User: The target is a phage-related protein from Bacillota, possibly just one domain of it, and the binder is a nanobody.
Target: MFNKKNNIFVRTPDLKLQTYHTSGGKDLIIEYLDSLPKDESALGYAILEMLANRGFEALEALETRQVRGKLWEIKFRRKNRIFYAVVEDGCVYLLHACKKQKGKAEIHEIETALQRMKEIL
Starting nanobody: QVQLVESGGGVVQAGGSLRLSCAASGSNFDIVGMAWYRQAPGNVRRLVAAISGSGRHKNYEDSVRGRFTISRDNAENTVSLQMNSLKPEDTAIYYCNVYYVDEDTEKLYESWGQGTQVTVSS

Co-folded model of the target and the binder:
């Protein structure tokens, strides 16, 4: 489910976008976007709006890269990326967001996204 | 592709109010985000306020929070900035910014208006 109860999902025919939440209900994708400089955050929200409205078809309009198996990433401005998988019925599931890292830190970011992907499959 | 036209700028006394409007025009597009930026003389262009395509999410630069309100109208192709309690420091050229999807290419684009001058005098 997209992150807000009063959002556009009330009026759409199908669920098209989900974001990873902690067991306590915190939306980790939104938390990341809200931590960014305002201009980067604005673009991040535009990307989420595209995905919520258009589903997986919106991915063709975005800069994406396959990371491993079903795990992919969306890249945007100043090294931001959002890891995702397309799950049943074409729903885009956003798993983890971060800046591009190097070395062991990069491996840890990818492993976090992979673990979350396993939880939802 | 999408063209933006700002209006509502002008000269106003400190403490006064102005309402900026920005209309997006073109064919076969879908707006996914809109914003106002401003640029004072000798400075870089900075974000003032942003609103998501649905209108659900808004953010503001700290210096304008509580004084400015960004909103979209029912047409979804127009964004407004209500500016209250204006200060001389708000003097700048204000630019409309839009993220949109072109339905023909299915790509995400960014477009800017030409700018509208806001001058706040003492």
């Amino acid at each position: 489910m997209f992150n807000k109860k009063n959002n556009i999902f009330v009026r759409t025919p199908d669920l098209k976008l989900q974001t990873y939440h902690t067991s306590g209900g915190k939306d980790l994708i939104i938390e990341y976007l809200d931590s960014l400089p305002k201009d980067e955050s604005a673009l991040g929200y535009a990307i989420l709006e595209m995905l919520a409205n258009r589903g997986f078809e919106a991915l063709e309009a975005l800069e994406t890269r396959q990371v491993r198996g079903k795990l992919w990433e969306i890249k945007f401005r100043r090294k931001n990326r959002i890891f995702y998988a397309v799950v049943e019925d074409g729903c885009v599931y956003l798993l983890h967001a971060c800046k591009k890292q190097k070395g062991k830190a990069e491996i840890h970011e990818i492993e976090t996204a992979l673990q979350r992907m396993k939880e939802i499959l | 592709q999408v063209q933006l036209v700002e209006s509502g700028g002008g000269v106003v006394q400190a403490g006064g109010s102005l309402r900026l409007s920005c209309a997006a025009s073109g064919s076969n597009f879908d707006i996914v985000g809109m914003a106002w930026y401003r640029q004072a003389p000798g400075n870089v262009r900075r974000l003032v306020a942003a609103i998501s395509g649905s209108g659900r999410h808004k953010n503001y630069e700290d210096s304008v929070r509580g004084r400015f309100t960004i909103s979209r109208d029912n047409a979804e192709n127009t964004v407004s900035l209500q500016m209250n309690s204006l200060k001389p420091e708000d003097t700048a050229i204000y630019y409309c910014n839009v993220y949109y999807v072109d339905e023909d290419t299915e790509k995400l684009y960014e477009s800017w208006g030409q700018g509208t001058q806001v001058t706040v005098s003492s």
Where does it sit?

Reply: On a mostly helical site where the target's nonpolar L43, A46 and M50 lie among charged residues such as K38, E49, R54, E60 and R77. Numbering runs sequentially along each chain, without an antibody scheme. Every structure here, and every verdict on binding, is computed rather than measured.

User: Each round makes swaps in the incumbent, the best nanobody so far. What about G53S with Y99H?

Reply: The ranking is essentially unchanged, so the incumbent stays. In CDR2, S53 hydrogen-bonds to the target's E49, which glycine only grazed. In CDR3, H99 keeps tyrosine's contact with the target's L43 but loses A46 and the hydrogen bond to R77. The effects may cancel.

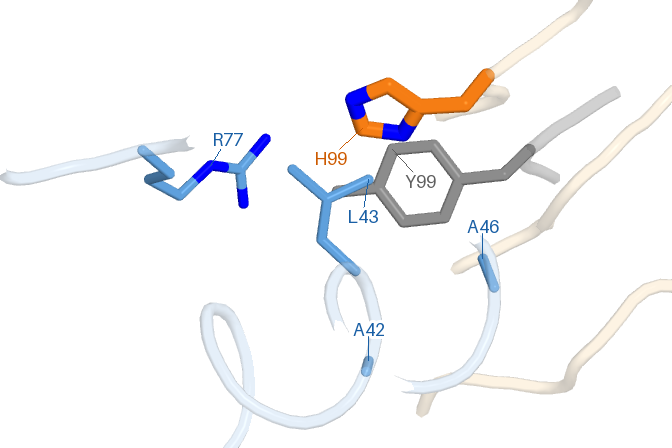
Y99H near the target's A42, L43, A46 and R77, with the old side chain gray, the new orange and target residues blue. In every panel, a dashed line is a polar contact in that particular model; some don't hold up in repeat predictions, and the text doesn't count them.

User: And G53A with E110Y?

Reply: It ranks far lower, and no reliable binding mode emerges. Tyrosine cannot replace the salt bridge from CDR3's E110 to the target's R77, but either swap could be responsible.

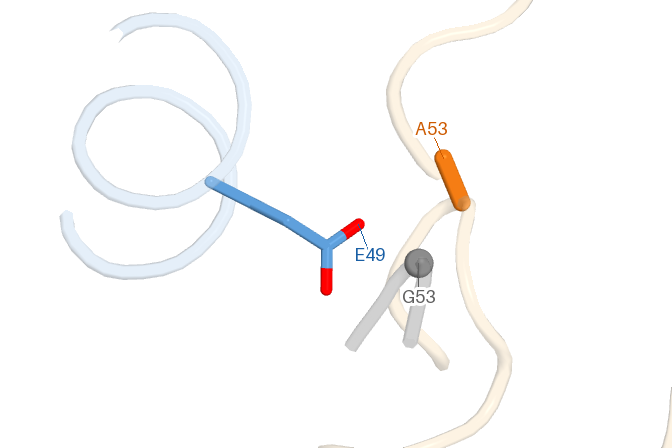
G53A beside the target's E49.

User: What do D30E and E106G do?

Reply: They are predicted to stabilize the complex and are carried forward. The longer E30 in CDR1 keeps the salt bridge to the target's R54 and also hydrogen-bonds to N53. G106 removes a CDR3 negative charge from beside the target's E60, plausibly easing repulsion. Either could drive the gain, which comes despite weaker contact between CDR2 and the target's E49.

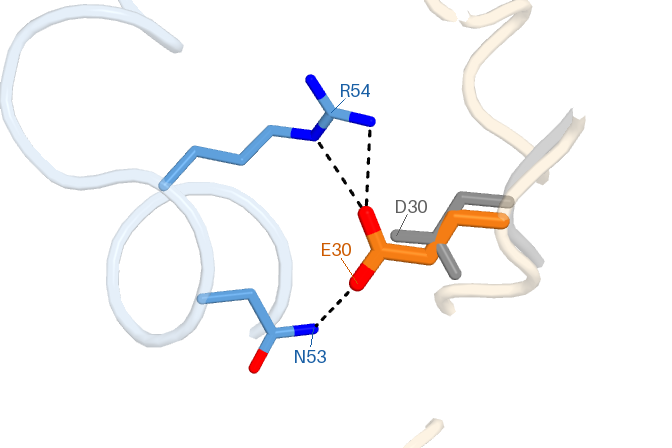
D30E with the target's N53 and R54.

User: How about G106E with E110N?

Reply: That is a large predicted loss, with no dependable placement of the nanobody. It restores the acid that sat near the target's E60 and removes the charge paired with R77. Both could hurt.

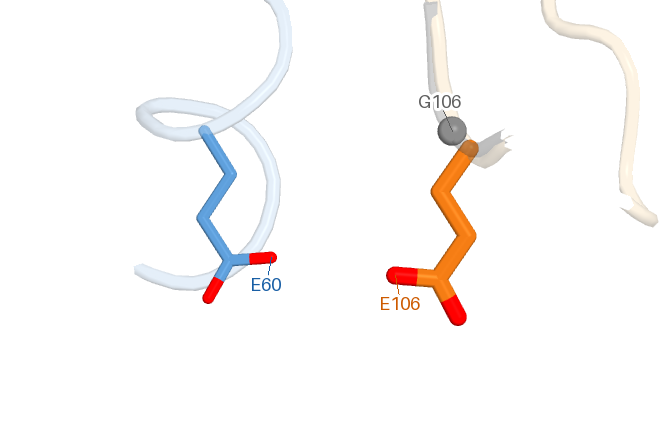
G106E near the target's E60.

User: What does S52I do alone?

Reply: It ranks lower. Where serine only brushed the target's E49, isoleucine lies against Y45 and E49. The binder's R56 gains a salt bridge to E49, but S54 loses its backbone hydrogen bond there, so the bulk may unsettle CDR2.

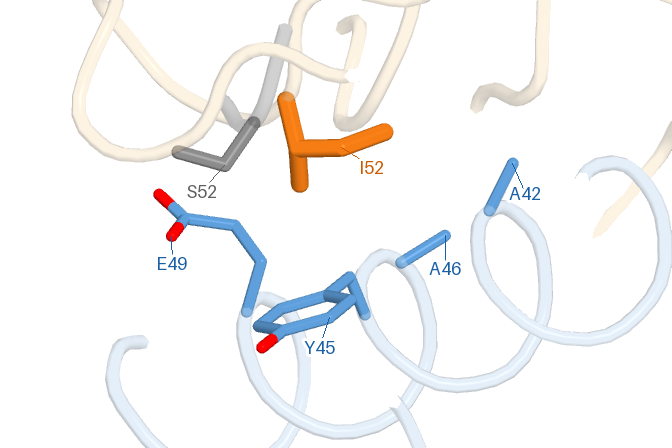
S52I among the target's A42, Y45, A46 and E49.

User: And S54E with Y99S?

Reply: The pair is predicted to destabilize the complex greatly. The binder shifts, and E54 hydrogen-bonds to the target's N53 but brings its charge close to E49. Little S99 hardly reaches the target's L43 and loses A46 and R77. Repulsion and lost nonpolar contact may both contribute.

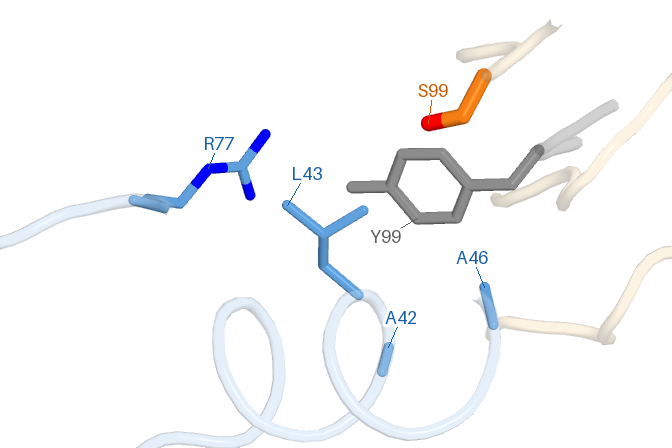
Y99S with the target's A42, L43, A46 and R77.

User: What happens with N59E?

Reply: It is a predicted gain and joins the incumbent. Asparagine in CDR2 merely skimmed the target's K38 and S41, whereas glutamate hydrogen-bonds to S41 and rests against A42. The binder's S52 and S54 also gain hydrogen bonds to E49, though E30 loses N53. The longer polar side chain seems to seat CDR2 better.

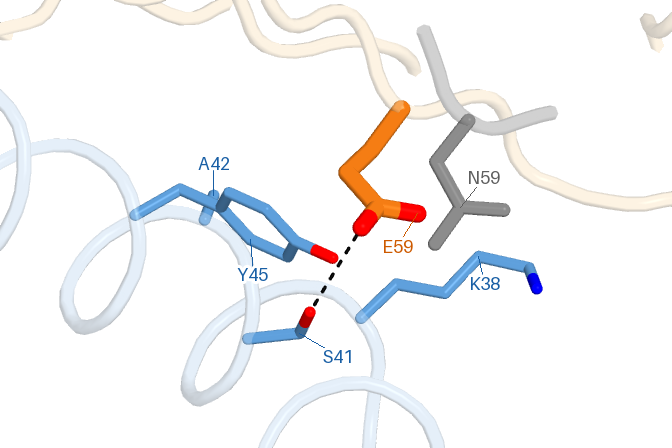
N59E beside the target's K38, S41, A42 and Y45.

User: And S52I on this incumbent?

Reply: Again it ranks lower. Isoleucine contacts the target's A42, Y45 and A46, but serine's hydrogen bond to E49 disappears, as do those from the binder's S54. Added nonpolar contact apparently cannot make up for them.

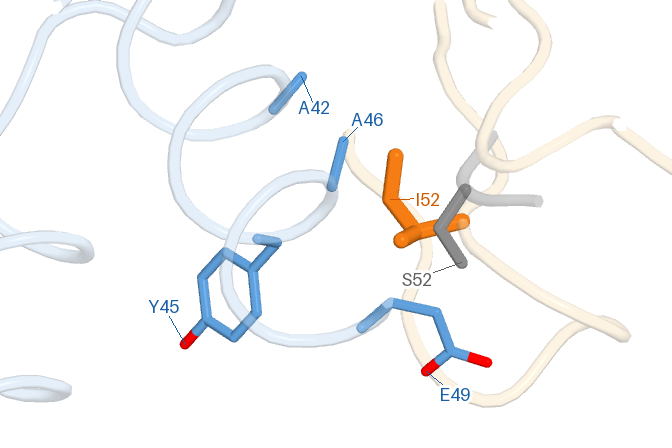
S52I with the target's A42, Y45, A46 and E49.

User: What about A50Y with Y99M?

Reply: A large predicted loss follows. CDR2's Y50 hydrogen-bonds to the backbone of the target's A42, which alanine scarcely met, while the binder's E59 loses its contact there. M99 touches the target's L43 and A46 but gives up the hydrogen bond to R77. Crowding or that missing bond could be responsible.

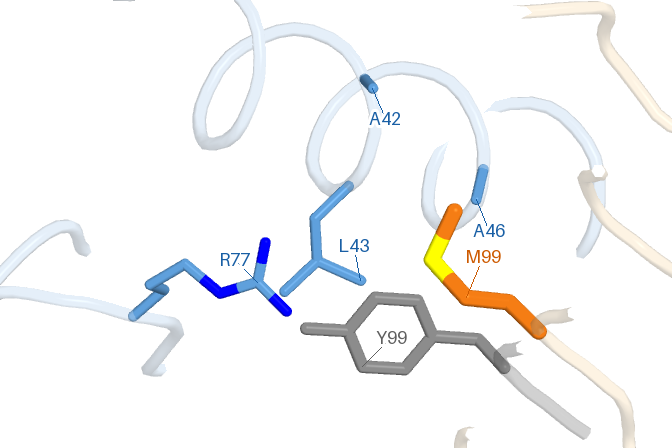
Y99M near the target's A42, L43, A46 and R77.

User: How do V32F and H57V fare?

Reply: They rank far below the incumbent. CDR1's F32 keeps valine's contact with the target's M50 and adds R54. CDR2's V57 touches the target's K4 instead of Y45, where histidine lay. Losing that ring contact may matter, though F32 could also be too bulky.

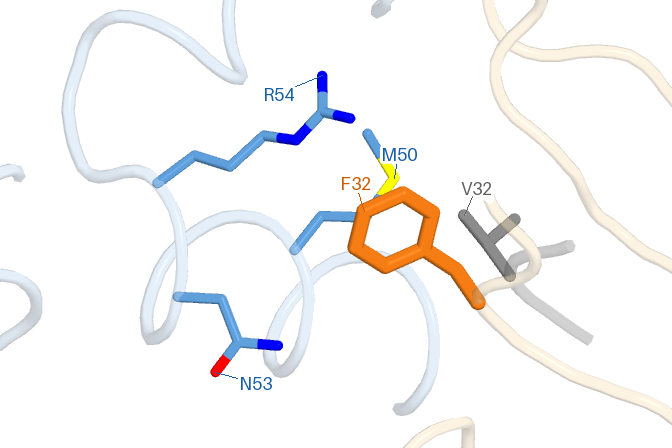
V32F with the target's M50, N53 and R54.

User: And H57S with G106L?

Reply: These are predicted to destabilize the complex severely. S57 loses the target's Y45 and finds no lasting partner. L106 only grazes the target and lacks glycine's backbone hydrogen bond with A61, perhaps because that bond needs a flexible loop. The binder's S52 and S54 also lose hydrogen bonds to E49.

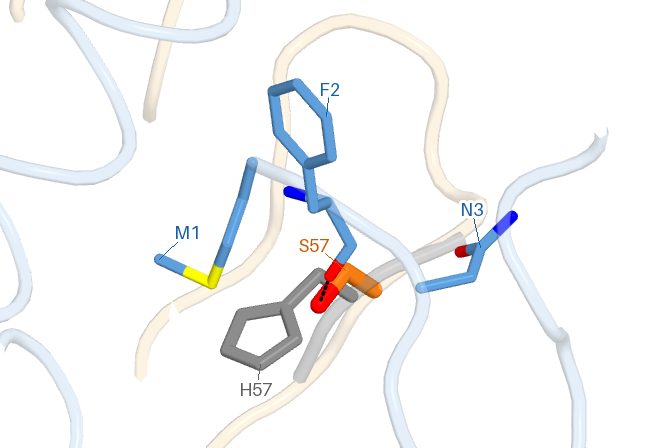
H57S, with the old binder laid onto the new pose and the target's M1, F2 and N3 drawn.

User: What about E30R with G53E?

Reply: The pair ranks higher and becomes the incumbent. R30 trades a salt bridge for side-chain contact with the target's R54, and the binder's E103 loses its bridge there too. E53 makes a backbone hydrogen bond to the target's E49, which glycine lacked, and framework Y37 meets the target's D39. Both swaps put like charges together, so the contacts explain this gain poorly.

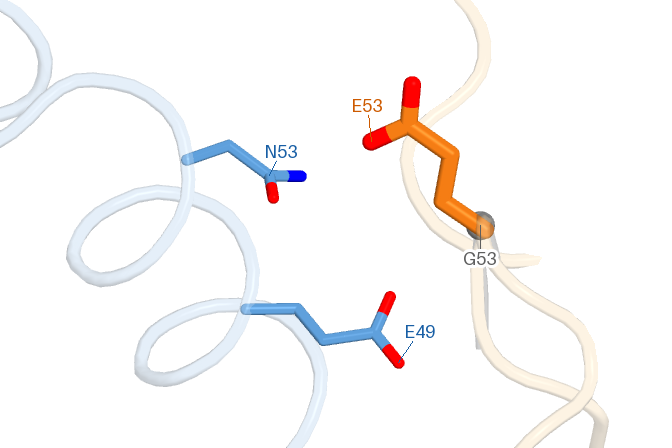
G53E beside the target's E49 and N53.

User: What do S54A and L108T do?

Reply: They bring a large predicted loss. A54 keeps the backbone hydrogen bond to the target's E49 but loses the hydroxyl's. CDR3's T108 still hydrogen-bonds to the backbone of the target's A61 but lacks leucine's nonpolar contact, and neighboring K107 loses its bond to E60. Either swap may be costly.

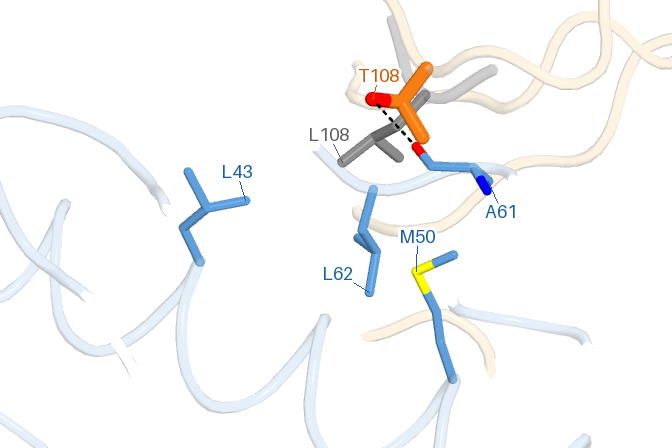
L108T among the target's L43, M50, A61 and L62.

User: And E53H with L108D?

Reply: This design ranks far lower, with no trustworthy pose to inspect. Aspartate puts a charge where leucine lay against the target's A61, which is plausibly unfavorable, but replacing E53 could matter as much.

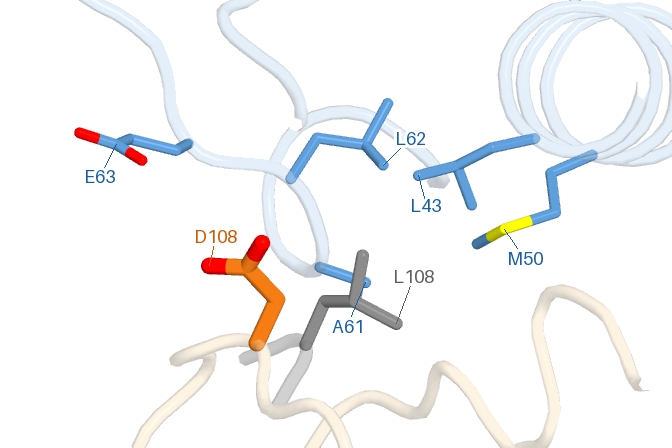
L108D with the target's L43, M50, A61, L62 and E63.

User: What does E53R do alone?

Reply: It is predicted to destabilize the complex sharply. Arginine keeps the backbone hydrogen bond to the target's E49 and removes the like-charge pairing, yet forms no salt bridge with it. The contacts leave this loss unexplained.

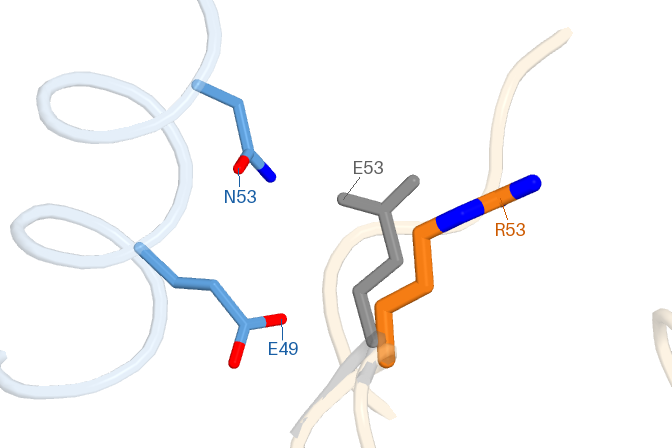
E53R near the target's E49 and N53.

User: Which design is best overall?

Reply: The one carrying D30R, G53E, N59E and E106G, which ranks far above the start and has a confidently predicted interface.
Final nanobody: QVQLVESGGGVVQAGGSLRLSCAASGSNFRIVGMAWYRQAPGNVRRLVAAISESGRHKEYEDSVRGRFTISRDNAENTVSLQMNSLKPEDTAIYYCNVYYVDEDTGKLYESWGQGTQVTVSS

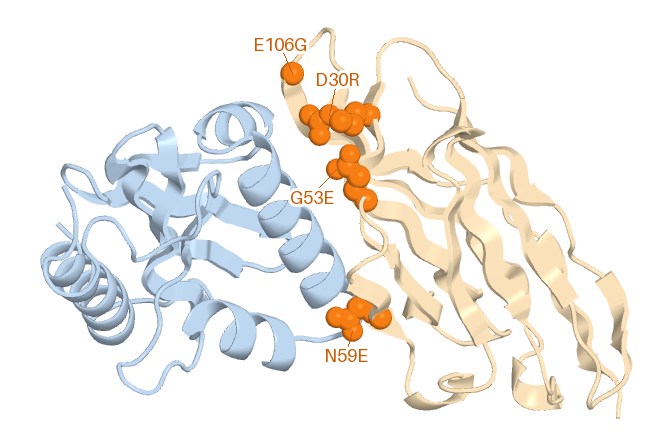
The whole final complex, with the target pale blue, the binder pale orange and side chains that differ from the start as orange spheres.

User: So what does this target want from a binder?

Reply: The predictions favor a CDR2 that hydrogen-bonds to the target's E49 through small hydroxyl side chains at 52 and 54, with glutamate at 59 reaching the target's S41. They disfavor isoleucine at 52 and, despite the charges, arginine in place of glutamate at 53.

Evidence from paired swaps is less certain. It favors V32 against the target's M50, H57 against Y45, and a ring at 99 against L43, with tyrosine also reaching R77. In CDR3, flexible G106 and nonpolar L108 suit the target's backbone around A61, and designs introducing acids at either position fare poorly. Keeping E110 looks prudent, although its salt bridge is absent from the final model. Position 30 accepts either charge beside the target's R54, so charge matching alone is a poor guide here.